# Tuning a minibinder against a PemK family protein

The target is a PemK family protein from Natrialbaceae: MASDLERCDVCYGDDPFKGADYSRPWVLISNESQPFQGDQYIALALTTRTWHDGFVRIPDDAWVEGGTPKSSSIVPWSVETIDANDIEFRQGRLETALVDETVATLTEYVS

The starting binder has 72 residues: NSARAEEDLRIMARVLERARRRIEREGGSAEARRRYEEAVKKYEELARRVRRGEVLEMSVSNQILAILMPDF

Predicted starting complex, target first:
């Protein structure tokens, strides 16, 4: 049975800017109110880069489950819609508070 | 646990196949080819250890992704 992915899950999935077989971690930020949630998701990219003050750092204790091999941050402006078929697997799950903070940061850029 | 490690091995086999196809299609840099080859070696090592029933300190997926895609 396919796993149910939901908001706050971090998934390894295709990067639309790098070609069909290039994947990276994405945190899912859409909830059940999104049309077609489950078939597609709104997500923000994770990055290992540390050079931008706008990145939302992920502290180790923010992982509810799993993680990425290297410490990373969320890029709050890296909004993409990701097809469920382009997600390879769930790498872990982040605390809701961190995802809420990141979405609040994203909102500052688009409101 | 052993069931999670076996599932991770299946997932990583697919991830590595996609990486191989990308390198084949695009030619791949020397670094990309090196990372792929090292990740395949790690996969084979982890598969042997899981078959022996070893408990891994770090997940299969994180160990392979640390080699294949250390930066993102």
């Amino acid at each position: 049975m396919a796993s149910d992915l939901e908001r706050c899950d971090v998934c390894y999935g295709d990067d639309p800017f790098k070609g069909a077989d290039y994947s990276r971690p994405w945190v899912l930020i859409s909830n059940e109110s999104q049309p077609f949630q489950g078939d597609q998701y709104i997500a923000l990219a994770l990055t290992t880069r540390t050079w931008h003050d706008g990145f939302v750092r992920i502290p180790d204790d923010a992982w509810v489950e799993g993680g990425t091999p290297k410490s990373s941050s969320i890029v709050p402006w890296s909004v993409e819609t990701i097809d469920a078929n382009d997600i390879e697997f769930r790498q872990g799950r982040l605390e809701t508070a961190l995802v809420d903070e990141t979405v609040a940061t994203l909102t500052e850029y688009v409101s | 646990n052993s069931a999670r490690a076996e599932e991770d091995l299946r997932i990583m086999a697919r991830v590595l196949e996609r990486a191989r196809r990308r390198i084949e299609r695009e030619g791949g840099s020397a670094e990309a080819r090196r990372r792929y080859e090292e990740a395949v070696k790690k996969y084979e090592e982890l598969a042997r250890r899981v078959r022996r029933g070893e408990v891994l300190e770090m997940s299969v997926s994180n160990q392979i992704l640390a080699i294949l895609m250390p930066d993102f």

The site combines strands and loops. Binder helices 1 and 3 rest on target Y12 and F89, with acidic target D14, D21 and E88 alongside. The binder's tail reaches a pocket lined by target R24, P25, L46, T47 and T48.

Every structure and binding outcome here comes from computation, not experiment. Each candidate is compared with its parent, the best design so far, and only an improvement is carried forward. Residues are the binder's unless identified as the target's.

## The two contact helices

Q: V15 touches target Y12 and F89, R22 touches target D21, and N62 touches target P69. What do V15->M, R22->L and N62->H do together?

A: Predicted binding stays about level. M15 trades target F89 for E88, L22 moves to target Y22, and H62 stays on target P69. Gains and losses may simply cancel.

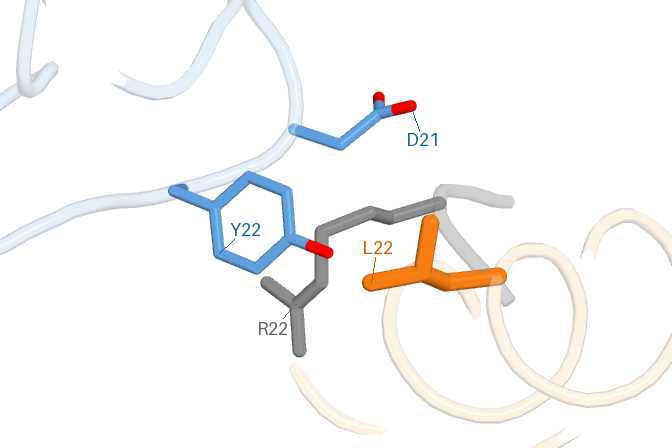
R22->L beside target D21 and Y22, with the old side chain gray, the new one orange and target residues blue. In every panel, a dashed line is a polar contact in that particular model; the description keeps to bonds found in a majority of the models.

Q: L65 lies against target Y12 and F89, while R25 has no steady partner. What about L65->N with R25->K?

A: The pair is expected to hurt badly, and the model cannot place the binder with confidence. A small polar amide is probably a poor substitute for leucine against two aromatic rings, though L65->N is not tested alone.

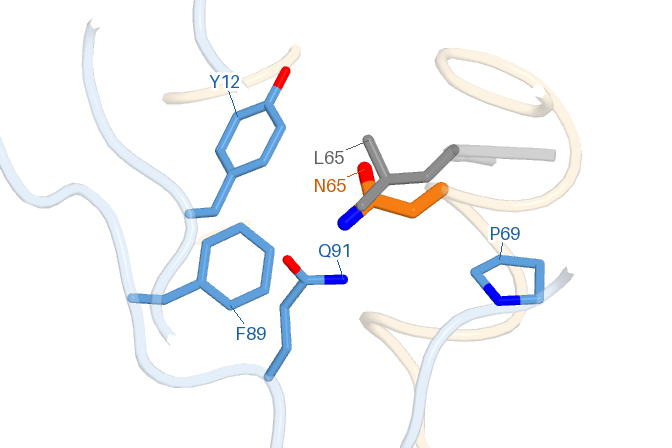
L65->N with target Y12, P69, F89 and Q91.

Q: R18 forms salt bridges with target D14 and E88, A66 touches target P69, and R4 has no lasting contact. How do R4->W, R18->H and A66->V fare?

A: This candidate is much less likely to bind, by the model. H18 only grazes target E88, V66 stays on target P69, and V15 and S61 each lose an aromatic partner. Weaker contact with the acidic patch may contribute.

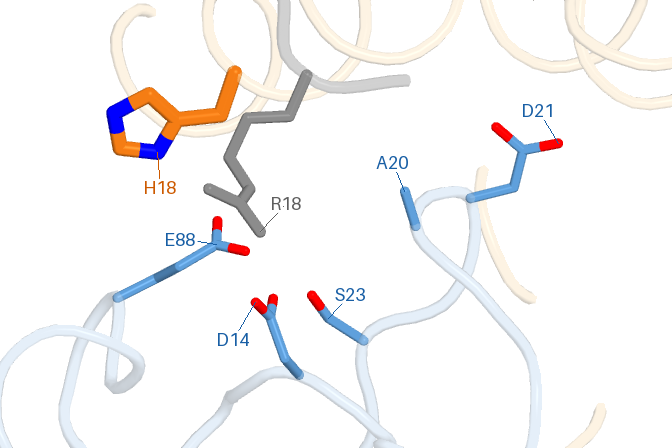
R18->H near target D14, D21 and E88.

## The tail and its pocket

Q: N62 and A66 both touch target P69. F72 fills the pocket, its backbone hydrogen-bonded to target T47 and T48. What follows from N62->I, A66->G and F72->Y?

A: The trio is expected to help and becomes the parent. I62 covers target T68 and P69, while G66 hardly meets the target. Y72 keeps the backbone bonds and adds a hydrogen bond to target S72. The added nonpolar surface and the hydroxyl are both plausible reasons.

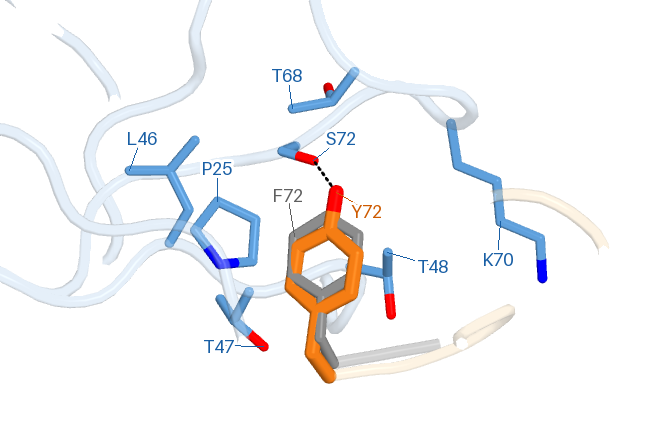
F72->Y among target P25, L46, T47, T48 and S72.

Q: Y72 now sits against target R24, P25, L46, T47 and T48. What does Y72->L do?

A: Modelled binding falls sharply, and no reliable pose emerges. Hydrophobicity alone seems insufficient, perhaps because branched leucine cannot fill the space a flat ring does.

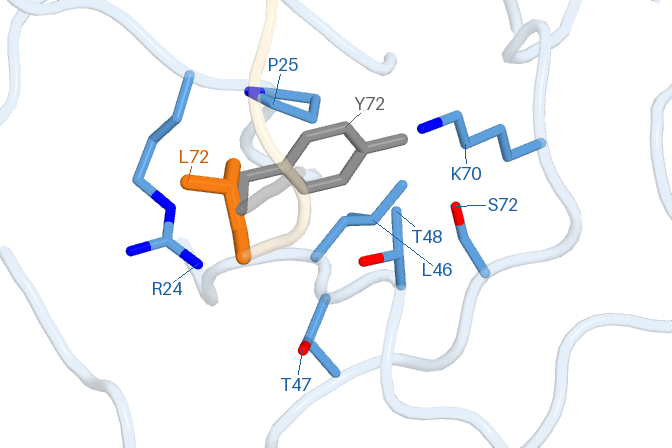
Y72->L with target R24, P25, L46 and T48.

Q: Y72 also hydrogen-bonds to target S72. How does a polar replacement, Y72->Q, compare?

A: It is expected to hurt a great deal. Q72 keeps backbone bonds to target T47 and T48 but packs only against target R24. Those bonds apparently cannot make up for a poorly filled pocket.

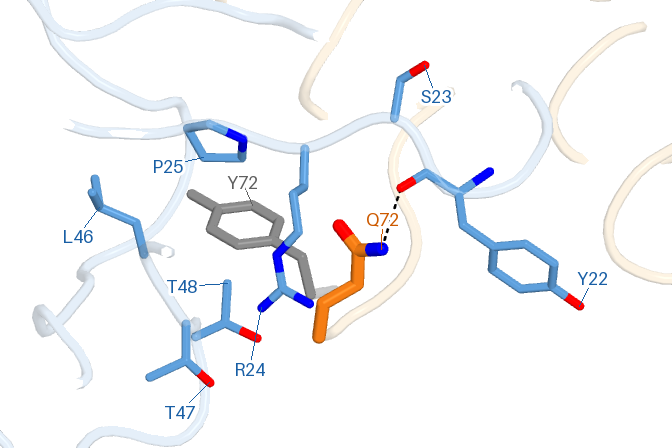
Y72->Q with target R24, P25, T47 and T48.

## Around target Y12 and F89

Q: In the parent, V15 touches target F89, L68 brushes target Y12, and the P70 backbone bonds to target K70. What comes of V15->A, L68->F and P70->R?

A: By the model, binding becomes far less likely, with no trustworthy placement. Alanine offers less surface, phenylalanine adds bulk, and arginine puts positive charge near a target lysine. Any of these could be responsible.

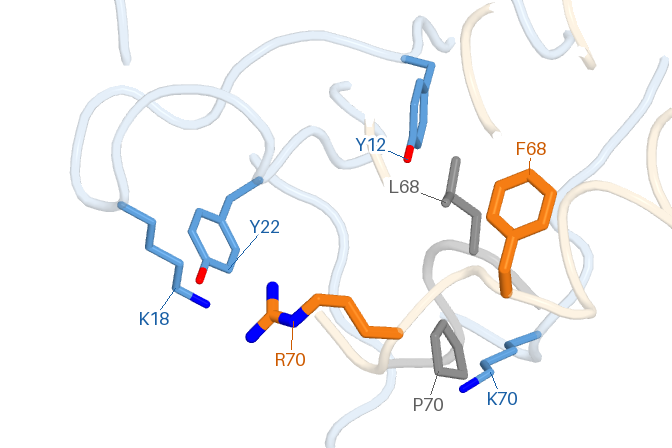
P70->R and L68->F near target Y12, K18, Y22 and K70.

Q: M12 leans on target F89, and G28 just reaches target D21. What happens with M12->F and G28->H?

A: The model expects them to hurt considerably. F12 still meets target F89 and H28 settles against target D21, but S61 loses target F89 and P70 loses its backbone bond. A rigid ring may crowd this patch, or the loop may need its glycine.

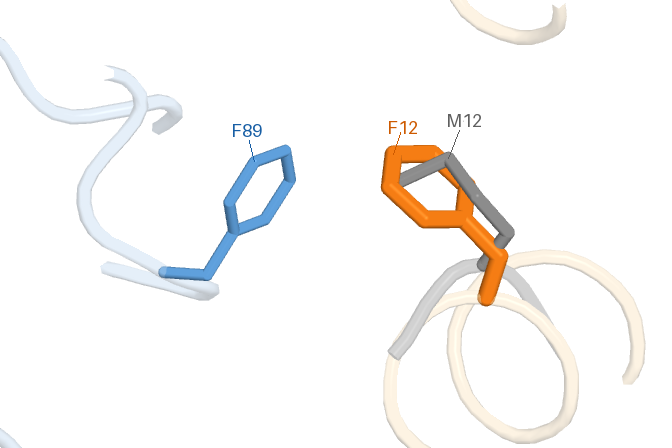
M12->F beside target F89.

Q: I11 also rests on target F89. What is the effect of I11->M alone?

A: A large drop in predicted binding. M11 keeps the contact, but S61 slips off target F89, I62 leaves target T68, and R22 loses a salt bridge to target D14. Isoleucine's compact, branched shape may seat the helices better.

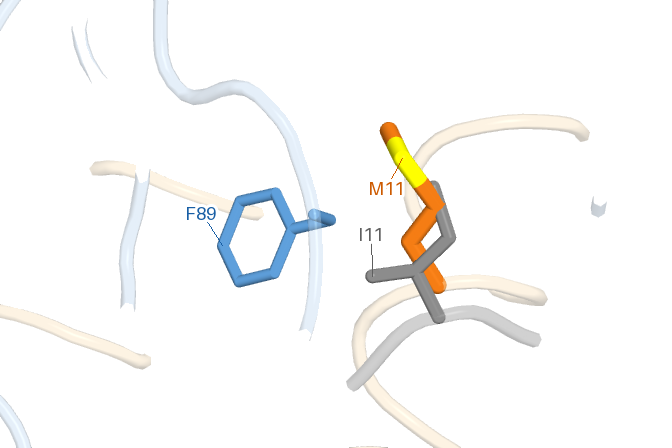
I11->M beside target F89.

Q: S61 touches target F89 from helix 3. How does S61->P turn out?

A: It is expected to help, and joins the parent. P61 keeps that contact, and E26 gains one with target A20. The contacts explain little, but proline's nonpolar ring may suit phenylalanine while stiffening the local backbone.

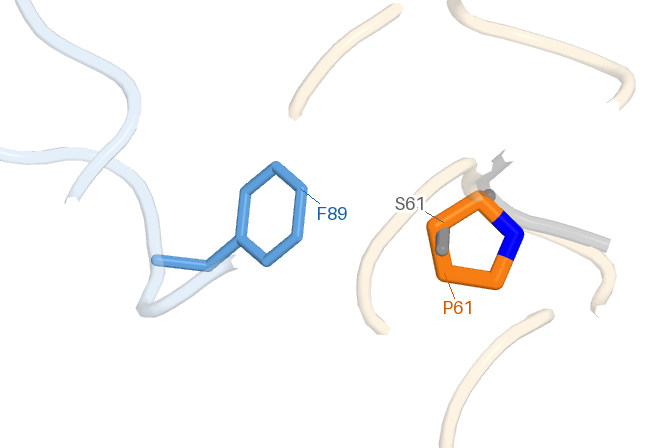
S61->P beside target F89.

## The target's D21 and Y22 loop

Q: M69 lies against target Y22, while R33 in helix 2 has no steady partner. What do R33->I and M69->N bring?

A: The model finds this candidate more likely to bind, so both mutations carry forward. N69 stays on target Y22 and hydrogen-bonds to the target S23 backbone. I33 skims target Y22, and A19 now packs there too. A closer fit around this loop may explain the gain, though neither mutation can claim it alone.

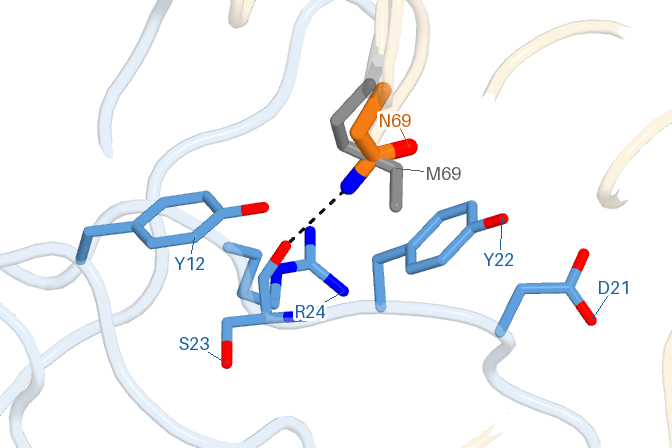
M69->N with target Y22, S23 and R24.

Q: R22 touches target D21 and bonds to its backbone, and S29 grazes the same residue. What about R22->Y with S29->N?

A: Expect them to hurt substantially, says the model. The new tyrosine touches target D21 without the hydrogen bond, N29 has no steady contact, and I23 loses target Y22. Leucine at 22 was tolerated in an earlier combination, so ring bulk or the change at 29 may matter more than losing arginine.

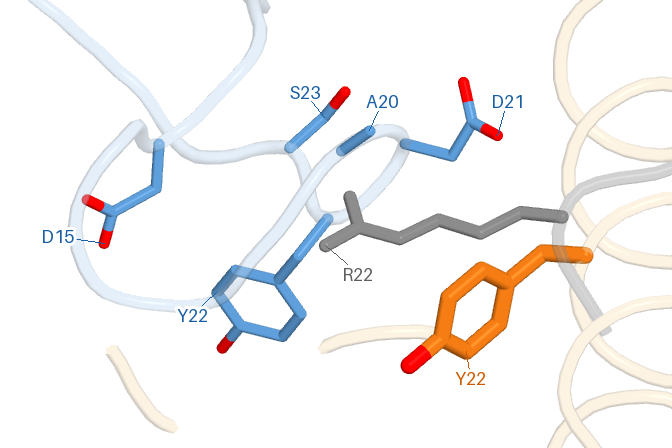
R22->Y near target A20, D21, Y22 and S23.

Q: M12 touches target F89, I23 touches target Y22, and A32 nestles against target D21 and Y22. Where do M12->I, I23->M and A32->H lead?

A: To a design far less likely to bind, by the model. The pose shifts, I11 and I12 come off target F89, and M23 only brushes target A20. H32 still meets the loop, but its larger side chain may push the binder out of position.

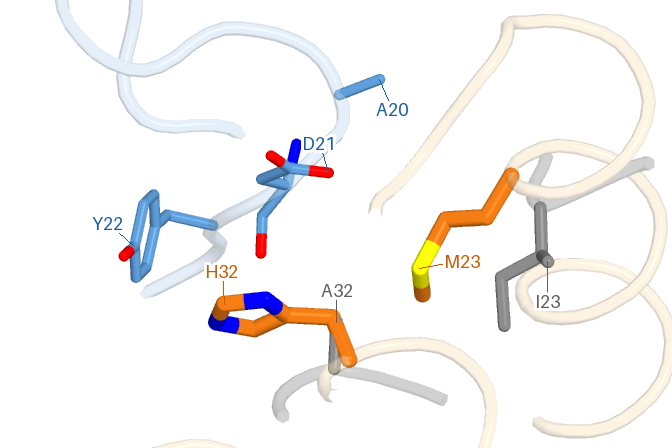
A32->H and I23->M near target A20, D21 and Y22, with the old binder laid onto the new pose.

## The tail and the helices behind it

Q: I33 skims target Y22, L68 packs against it, and Y72 occupies the pocket. How do I33->G, L68->R and Y72->F perform?

A: They are expected to hurt severely. R68 gains a salt bridge to target E88, but positions 19, 33 and 68 all lose target Y22. F72 still fills the pocket, without the hydrogen bond to target S72. Since phenylalanine served in the starting design, uncovering target Y22 is the likelier cause.

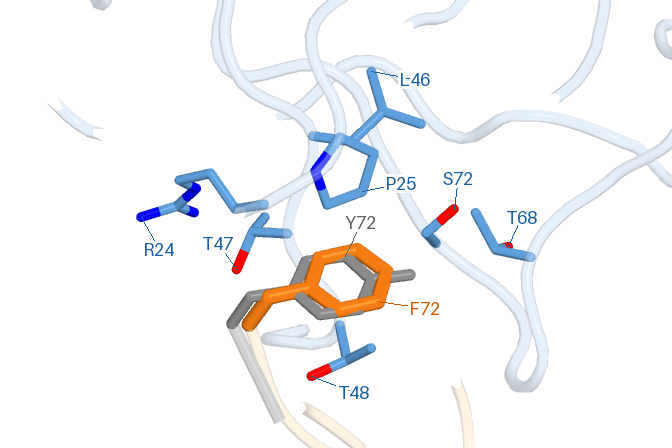
Y72->F among target P25, L46, T47, T48 and S72.

Q: R18 bridges to target D14, D86 and E88, while N69 touches target Y22 and bonds to the target S23 backbone. What do R18->N and N69->V change?

A: Very little in predicted binding, so the parent stays. N18 hydrogen-bonds to target E88, and V69 packs against target Y12 and Y22. The old polar contacts appear replaceable, at least when these new ones form.

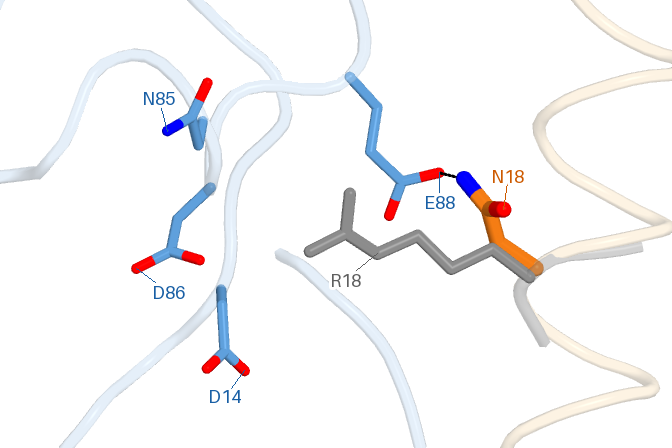
R18->N near target D14, N85, D86 and E88.

Q: With N69 on target Y22 and S23, and Y72 in the pocket, what does N69->M plus Y72->Q do?

A: The pair is expected to hurt. M69 turns to target Y12 and P25, while Q72 keeps its backbone bonds but packs only on target R24. The missing ring probably matters again, although the drop is milder than for Y72->Q on the earlier parent.

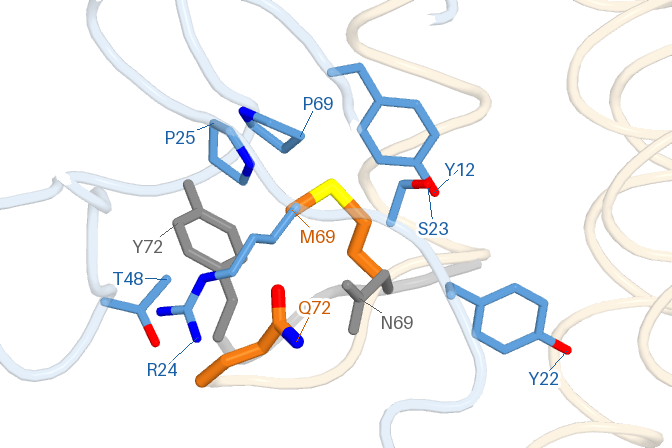
Y72->Q and N69->M near target Y12, Y22, R24, P25 and T48.

Q: Y72 holds target T47 and T48 through its backbone. What happens under Y72->V?

A: Binding is much less likely, by the model. V72 moves to target Y12, P25 and P69, and its backbone pairs with target K70 instead. Valine seems too small to hold the tail in place.

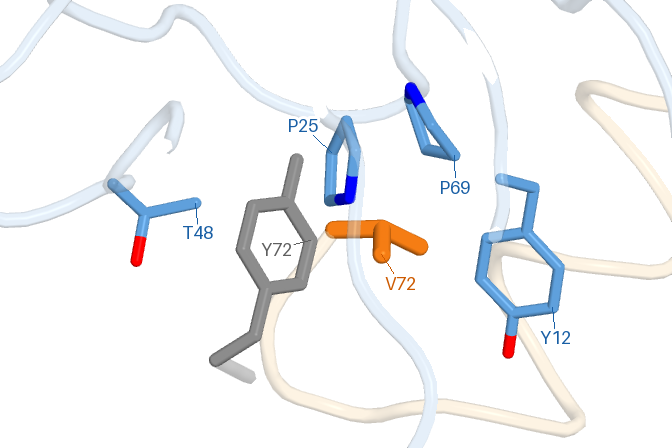
Y72->V near target Y12, P25, T48 and P69, with the old binder laid onto the new pose.

Q: Y72 lies against the positively charged target R24. How does Y72->D do?

A: The model expects it to hurt greatly. D72 touches target R24 without forming a salt bridge, and its backbone bonds to target T47, T48 and R49. Packing against target P25 and L46 disappears, again suggesting a need for the ring.

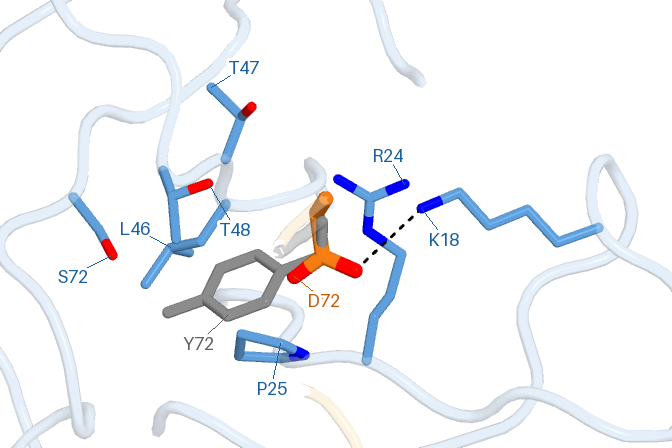
Y72->D with target R24, P25, L46, T47 and T48.

Q: V15 and L65 share target Y12 and F89, and L65 also reaches target Q91. What is the result of V15->I with L65->M?

A: Predicted binding drops steeply. I15 keeps both partners, but M65 leaves target F89 and reaches target P25 and P69, while M12 also loses target F89. Even conservative swaps may upset the fit around that ring.

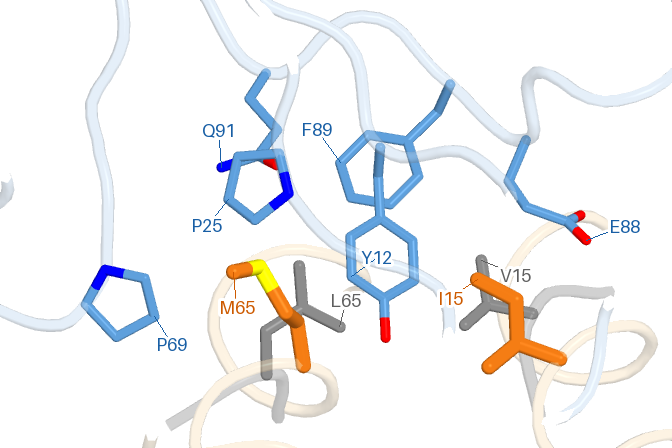
L65->M and V15->I near target Y12, P25, P69 and F89.

## The whole interface

The best design carries R33->I, S61->P, N62->I, A66->G, M69->N and F72->Y. It is far more likely to bind than the start, by the model, and its interface is predicted with confidence.

Its sequence is: NSARAEEDLRIMARVLERARRRIEREGGSAEAIRRYEEAVKKYEELARRVRRGEVLEMSVPIQILGILNPDY

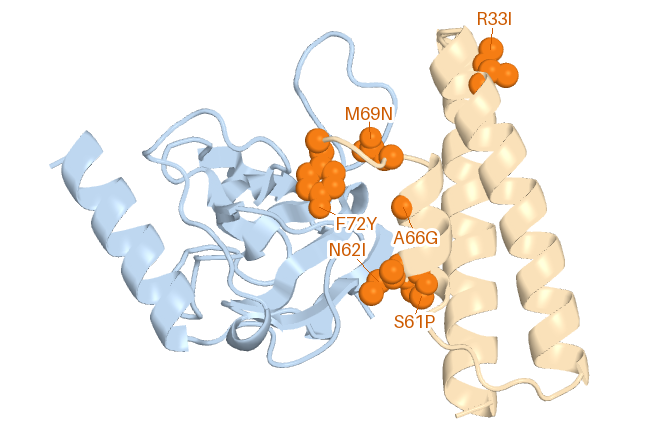
The final complex, with the target pale blue, the binder pale orange and side chains that differ from the start as orange spheres.

The predictions favor an aromatic residue at binder position 72, ideally the tyrosine of the best design, filling the pocket while its backbone bonds to target T47 and T48. Aliphatic, amide and acidic replacements all fare poorly.

Around target Y12 and F89, they favor closely fitted nonpolar side chains: I11, M12, V15, P61 and L65, with I62 on target T68 and P69. Target Y22 appears to want cover from A19, I23, a small A32 and L68. Positions 18 and 69 are more forgiving, accepting arginine with asparagine, or asparagine with valine.

The predictions argue against methionine at 11 and, less certainly because the mutations came in groups, against bulky rings at 12, 22 or 32, replacing L65, or giving up packing on target Y22 for a salt bridge.